# A nanobody against bacterial acyl carrier protein

The nanobody covered a mostly helical face of a bacterial acyl carrier protein. A central helix offered hydrophobic side chains interspersed with serines and ended in a run of acidic residues. The N-terminal helix bordered it on one side, and a loop leading into another helix on the other.

Target sequence: METKFLEQFTELLEMEQPVKLNDIFREYENWDSLAYLSVISFVDEEYGIVIPREEFGKMKTVKDIIDYIAANS

Starting nanobody (VHH): QVQLVESGGGMVQPGGSLRLSCAASGFTLSRHLMAWVRRAPGKGPEWVSTILPRRDYTYYADSVKGRFTISRDNAKNTLYLQMNSLKPEDTALYYCARFQRIKTGSSVRIDRYWGQGTQVTVSS

Co-folded model of the target and the binder:
């Protein structure tokens, strides 16, 4: 569910404002390698989906992550 | 008490190899996302490699892919980083890190726990 994902993603990255589907997540001021690890851990634990590094590298927006989860559920 | 103790660092010539170890106590290593992170002099932390909880799936930074191998020995509760073809730019303090997702109701956060680090110096 997109709404639930956006809420959890906002909390996971400790964002002060709710994240939006079209946000380019690497442009967040707090984006770093630890943010990357947090995201892959969250997706694995919550959805049972492993995002390969190559596939994550192709993603630009928060929606890209959601679309990947949906396509691999 | 949770503890992570890194070892295996040292001085090595370019092209050499080292194997880092991270002995974990106070928790089951295979139940958590474990990572190696390094901090070069005057720089912030740089992620190196990750192994997923309960899986054999591994991730590597582009700068080390094909040269480094992360693994774990569940019987010894120990994480490893095999480092081959070492370069001067690999010189850093290497940390073993545990990542733990904490979910309280609908809230999610990641706790991070670090060892003390082990120094790797690659120099002629």
């Amino acid at each position: 569910m997109e709404t639930k994902f956006l809420e959890q993603f906002t909390e996971l990255l400790e964002m002060e404002q709710p994240v939006k589907l079209n946000d380019i997540f690497r442009e967040y001021e707090n984006w770093d390698s630890l943010a990357y690890l947090s995201v892959i851990s969250f997706v694995d634990e919550e959805y049972g989906i492993v995002i390969p590094r190559e596939e994550f590298g192709k993603m630009k927006t928060v929606k890209d992550i959601i679309d990947y989860i949906a396509a691999n559920s | 008490q949770v503890q992570l103790v890194e070892s295996g660092g040292g001085m090595v010539q370019p092209g050499g190899s080292l194997r880092l170890s991270c002995a974990a106590s106070g928790f089951t290593l295979s139940r958590h996302l474990m990572a190696w992170v390094r901090r070069a002099p005057g720089k912030g932390p740089e992620w190196v490699s990750t192994i997923l909880p309960r899986r054999d799936y591994t991730y590597y930074a582009d700068s080390v892919k094909g040269r480094f191998t992360i693994s774990r020995d569940n019987a010894k509760n120990t994480l490893y980083l095999q480092m081959n073809s070492l370069k001067p730019e690999d010189t850093a303090l290497y940390y073993c890190a545990r990542f733990q997702r904490i979910k309280t109701g609908s809230s999610v956060r990641i706790d991070r726990y670090w060892g003390q680090g082990t120094q790797v110096t690659v120099s002629s």

Nothing was measured in a lab: the structures were predicted, and each outcome was called from a computed score for the interface. Residues are numbered sequentially along each chain, not by an antibody scheme.

At the start, CDR3 lay across the central and N-terminal helices, CDR2 met the loop, and the framework's Trp47 rested on the beginning of the central helix. Each variant was made from the best design so far, the incumbent, and compared with it.

## CDR3, CDR2 and the borders of the site

I110M, in CDR3, ranked about level with the starting design. Methionine lay against the target's Leu12 and Ser38, just as isoleucine had. The longer, more flexible side chain found no new partner in this background, and the mutation was not kept.

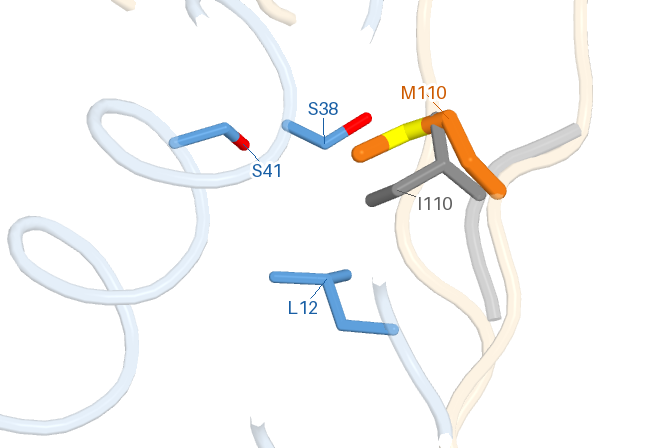
I110M, with the old side chain in gray, the new one in orange, and the target's Leu12, Ser38 and Ser41 in blue. In every panel, a dashed line is a polar contact in that particular model; the text counts only contacts that most of the models share.

S106D, also in CDR3, scored about the same as the incumbent. Serine had only grazed the target's Gln8 and Glu11, whereas aspartate formed a salt bridge with target Lys4 and a backbone hydrogen bond to Gln8. The binder's Arg101 meanwhile lost contact with target Phe42, which may have offset the gain. The incumbent stayed.

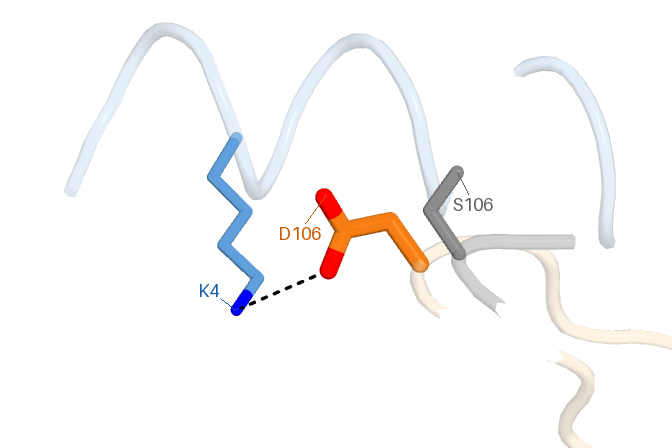
S106D beside the target's Lys4.

P53A/R55T/S106N/R112Y left the ranking essentially unchanged and was set aside. In CDR2, Thr55 gave up arginine's salt bridge to target Asp44 and most of its contact with Val50, while the binder's positions 53 and 106 remained marginal. In CDR3, Tyr112 preserved the hydrogen bond to target Ser38. The framework gained contacts with target Ser33 and Leu34, so losses and gains may have cancelled.

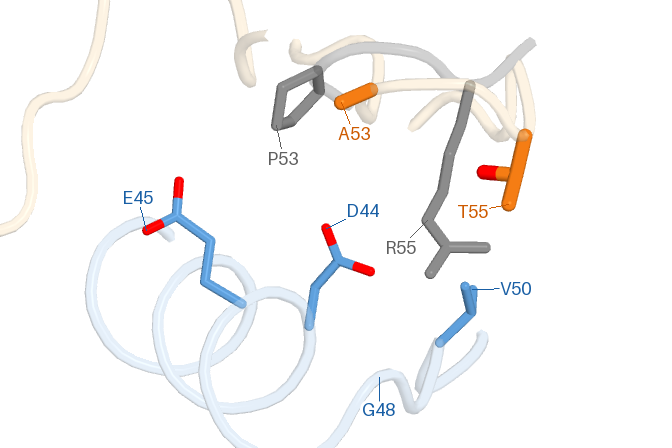
R55T and P53A with the target's Asp44, Glu45, Gly48 and Val50.

S107R scored neither clearly above nor below the incumbent. This CDR3 serine had brushed target Glu11, and arginine lay against it and formed a salt bridge. Exposed ion pairs often return little more than they cost in lost hydration and flexibility, which could explain the result. The starting design remained in place.

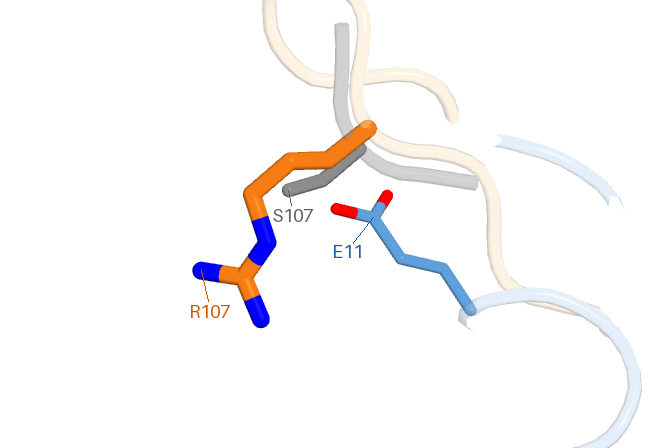
S107R beside the target's Glu11.

## CDR3 along the central helix

F99D ranked lower than the incumbent and was dropped. The binder's Phe99 had covered the target's Leu34 and Leu37. With aspartate, the complex could not be modelled with confidence, so its contacts were unknown. A small charged group was probably a poor replacement for an aromatic ring over two leucines.

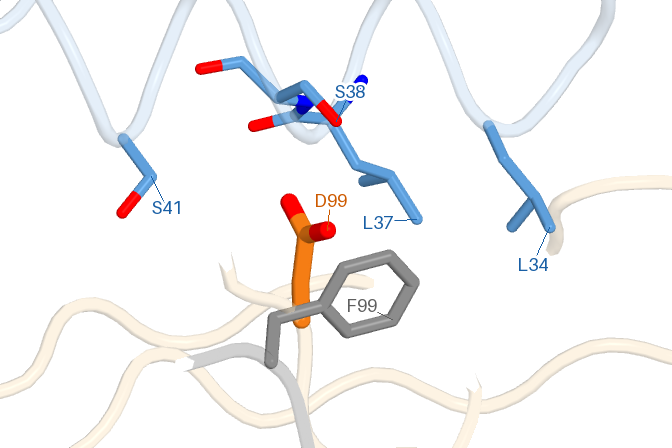
F99D with the target's Leu34, Leu37, Ser38 and Ser41.

R101L ranked far higher and became the incumbent. Arginine had rested against the target's Phe42 and Glu45 and made salt bridges with Glu45 and Glu46. Leucine kept the packing and lost both bridges. Despite the nearby acids, this spot apparently suited a compact hydrophobic side chain, perhaps because it could cover Phe42 without partly burying a charge.

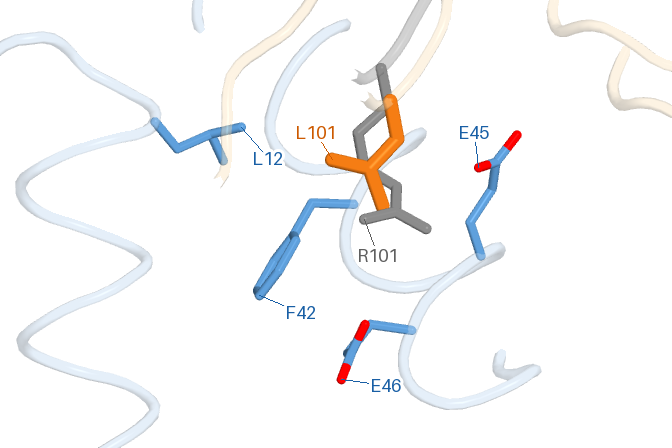
R101L with the target's Leu12, Phe42, Glu45 and Glu46.

## CDR1 and the periphery

T28N, in CDR1, was inferior by the score to the new incumbent and was not kept. Neither residue touched the target consistently. Elsewhere, the binder's Arg55 lost its contacts with target Asp44 and Val50, its Arg54 engaged target Asp44 and Gly48, and its Trp114 left target Leu34. The effect seemed indirect, and the contacts did not reveal how it arose.

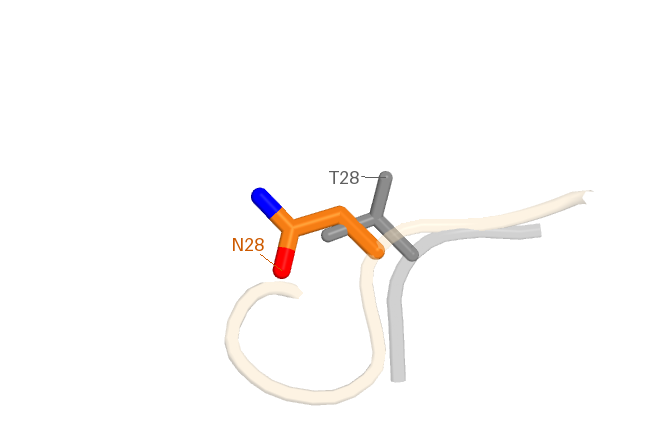
T28N, with no target residue close enough to be drawn.

T28I/H32Y/Q100P/S106T scored far below the incumbent and was discarded. The binder's positions 28, 32 and 100 had no lasting target contact before or after, and Thr106 skimmed target Gln8 and Glu11 as serine had. The contacts therefore did not explain the drop. Proline might have distorted the CDR3 backbone between Phe99 and Leu101, but it was never tried alone.

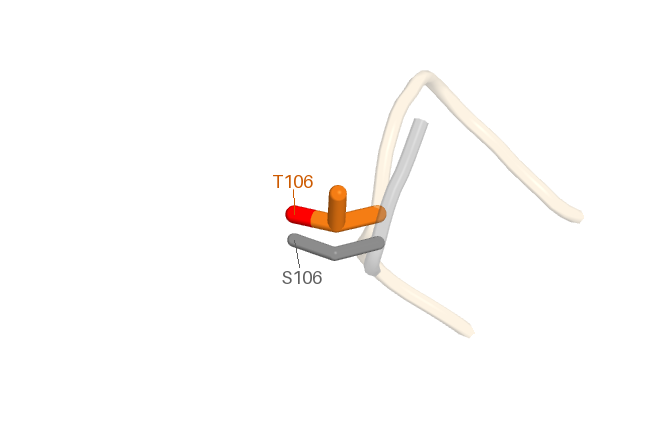
S106T, with no target residue near enough to be shown.

## The CDRs across both helices and the loop

I110M, now made alongside Leu101, scored above the incumbent and was carried forward. Methionine retained isoleucine's contacts with target Leu12 and Ser38 and also reached Ser41. The binder's Leu101 and Lys103 gained packing against target Glu46, and its Arg112 against target Leu34. Since the same mutation had been neutral in the starting design, its value appeared to depend on position 101, possibly through the way CDR3 settled on the helix.

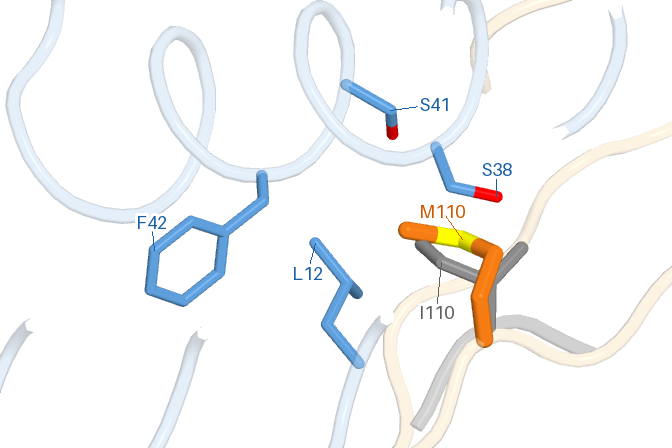
I110M with the target's Leu12, Ser38, Ser41 and Phe42.

R31S/L52Y/T104R/S106D was superior by the score, and all four mutations entered the incumbent. In CDR2, Tyr52 added contact with target Asp44 to the one leucine had made with Val50. In CDR3, Asp106 kept serine's backbone hydrogen bond to target Gln8 and added packing and a salt bridge with Lys4. The binder's positions 31 and 104 had no stable contact either way.

The surroundings shifted too. The binder's Leu33 moved from target Ser41 to Ile40, its Ala35 replaced its Thr50 against target Leu37, and its Pro45 gained a backbone hydrogen bond to target Ser33. Its Arg55 lost the bridge to target Asp44. Tyr52 and Asp106 were plausible contributors, but no single mutation could be credited.

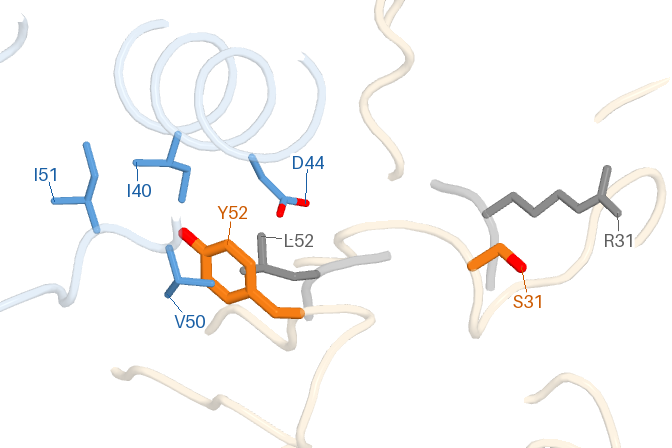
L52Y and R31S with the target's Ile40, Asp44, Val50 and Ile51.

With L33V/Y57I/Y59S/R112L, the design ranked far lower, and the incumbent stood. The binder's Tyr59 had spanned target Val50, Pro52 and Arg53, whereas serine scarcely reached Arg53. Its Leu112 still touched target Leu34 but could not supply arginine's hydrogen bond to Ser38. In CDR1, Val33 met target Ser41 instead of Ile40, and in CDR2, Ile57 stayed on target Val50. The binder's Phe99 also came off target Leu34. Any of these losses could have mattered.

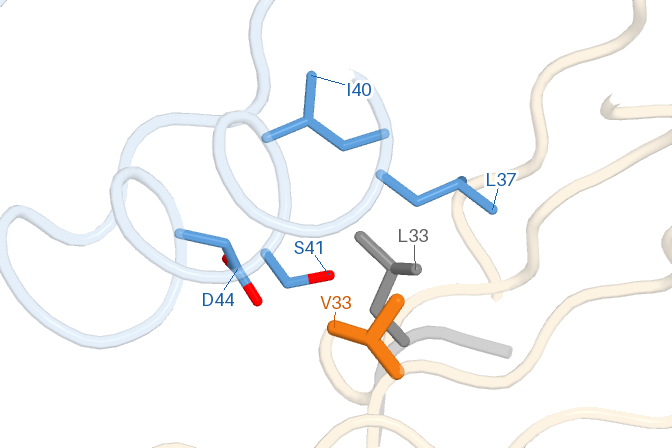
L33V with the target's Leu37, Ile40, Ser41 and Asp44.

S31E/Y52L/Q100R/M110I scored below the incumbent and was not adopted. Two mutations were reversions: the binder's Leu52 lost tyrosine's contact with target Asp44, and its Ile110 lost target Ser41 and Phe42, both of which methionine reached by this stage. The binder's Glu31 came just within reach of the like-charged target Glu45, while position 100 remained uninvolved. Reduced packing was a likely cause, though the mutations were not separated.

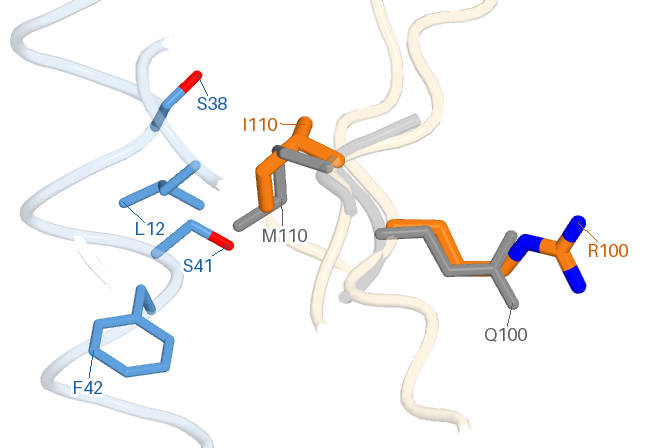
M110I and Q100R with the target's Leu12, Ser38, Ser41 and Phe42.

## The middle of the interface

L33I, in CDR1, was far inferior by the score, so leucine stayed. Leucine had sat against target Ile40, whereas isoleucine lay on Ser41 and Glu45. The binder's Ala35, Pro45 and Tyr52 lost contacts with target Leu37, Ser33 and Val50, respectively, and new polar contacts at the edges did not compensate. Isoleucine, like the valine tried earlier, branches next to the backbone, and that shape may have altered how the nanobody was seated.

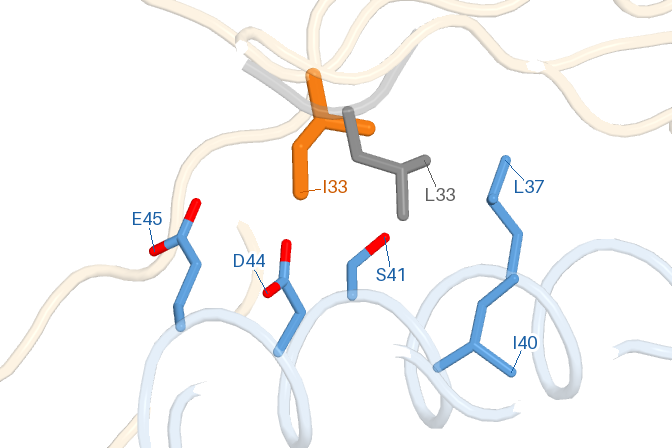
L33I with the target's Leu37, Ile40, Ser41, Asp44 and Glu45.

R112W, in CDR3, scored far below the incumbent and was left behind. Arginine had lain along target Leu34 and hydrogen-bonded to Ser38, while tryptophan touched Leu37 instead. The binder's Phe99 lost target Leu34 and Ser38, and its Pro45 lost the bond to target Ser33. The bulky indole may have displaced Phe99. Aromatic character alone seemed an unlikely cause, since tyrosine here had kept the Ser38 bond in an earlier, neutral combination.

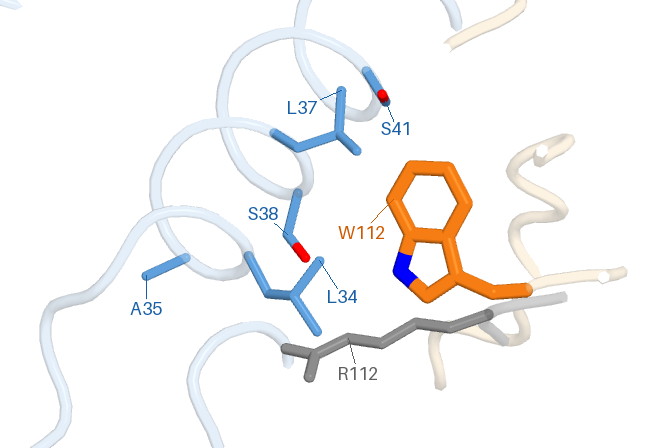
R112W with the target's Leu34, Ala35, Leu37, Ser38 and Ser41.

## CDR3 beside the N-terminal helix

L29V/Y52L/D106T/M110I ranked far lower than the incumbent and was not retained. The binder's Thr106 kept the backbone hydrogen bond to target Gln8 but lost aspartate's packing and salt bridge with Lys4. Its Ile110 again fell short of target Ser41 and Phe42. Its Leu52 kept both of tyrosine's partners this time, and position 29 had no regular contact in either form. The binder's Leu33 also slipped from target Ile40 to Ser41. Several losses probably added up.

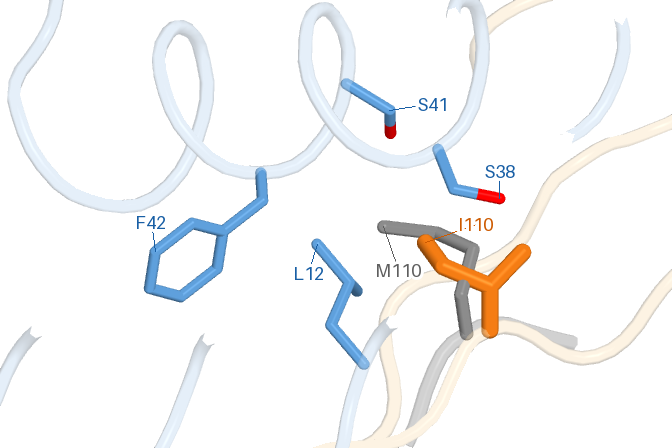
M110I with the target's Leu12, Ser38, Ser41 and Phe42.

D106W was inferior by the score, and aspartate was kept. Tryptophan preserved the packing against target Lys4 and the backbone bond to Gln8, but not the salt bridge. That suggested a role for the charge pair in this background, although aspartate had brought no gain in the starting design, and tryptophan's bulk could also have been responsible.

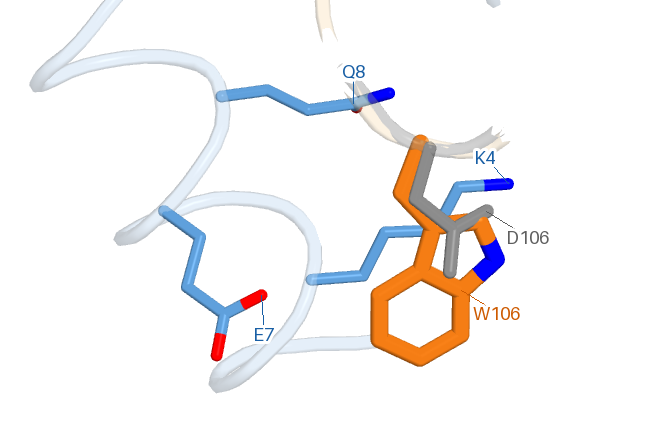
D106W with the target's Lys4, Glu7 and Gln8.

M110H scored on a par with the incumbent and did not replace it. Like methionine, histidine touched target Leu12, Ser38 and Phe42, but it traded contact with Ser41 for a hydrogen bond to Ser38. Reaching Phe42, which isoleucine had not done, may have mattered more here than being strictly hydrophobic.

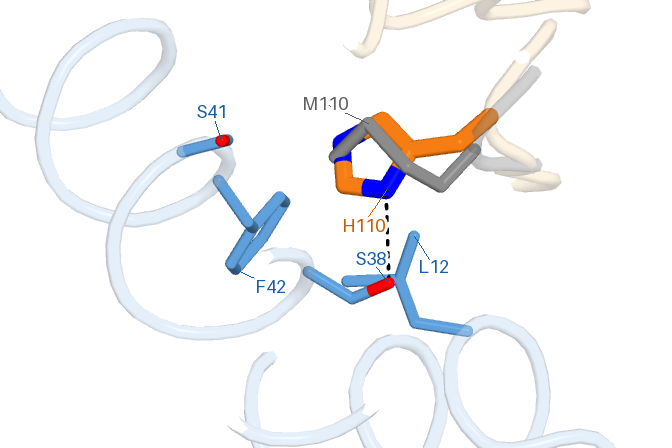
M110H with the target's Leu12, Ser38, Ser41 and Phe42.

## The whole interface

The best design carried R31S/L52Y/R101L/T104R/S106D/I110M. It ranked far higher than the starting nanobody, and its interface was predicted with confidence.

Final sequence: QVQLVESGGGMVQPGGSLRLSCAASGFTLSSHLMAWVRRAPGKGPEWVSTIYPRRDYTYYADSVKGRFTISRDNAKNTLYLQMNSLKPEDTALYYCARFQLIKRGDSVRMDRYWGQGTQVTVSS

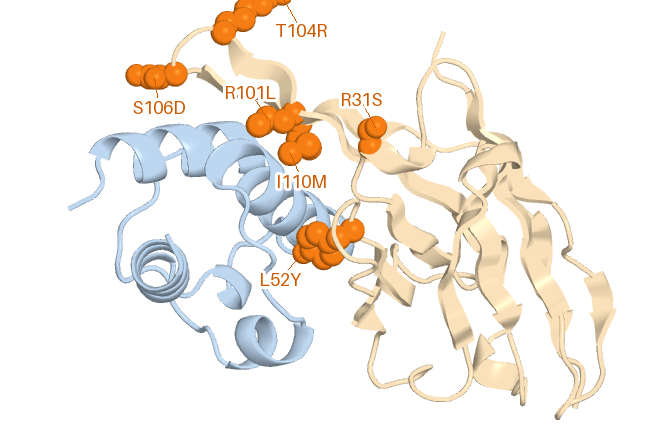
The final complex, with the target in pale blue, the binder in pale orange, and side chains that differ from the start as orange spheres.

The predictions favored a binder that covered the central helix with well-fitted, largely hydrophobic side chains: Phe99 over target Leu34 and Leu37, Leu101 against target Phe42 and Glu45, and Leu33 on target Ile40. With Leu101 present, position 110 did best as methionine or histidine, reaching from target Leu12 to Ser38 and Phe42. At position 112, they favored a side chain able to hydrogen-bond to target Ser38.

Around this core, the binder's Trp47, never varied, lay on target Tyr36, Leu37 and Arg53. Its tyrosines at 52 and 59 covered the loop side, though their support came only from combined mutations. Its Asp106 paired with target Lys4 and appeared useful only in the later background.

The predictions disfavored aspartate at binder position 99, arginine at 101, branching next to the backbone at 33, and tryptophan at 106 or 112. They also argued for caution at positions outside the contact surface, such as 28. Salt bridges added on their own left the ranking unchanged, whereas the single mutations that raised it both placed a hydrophobic side chain against the central helix.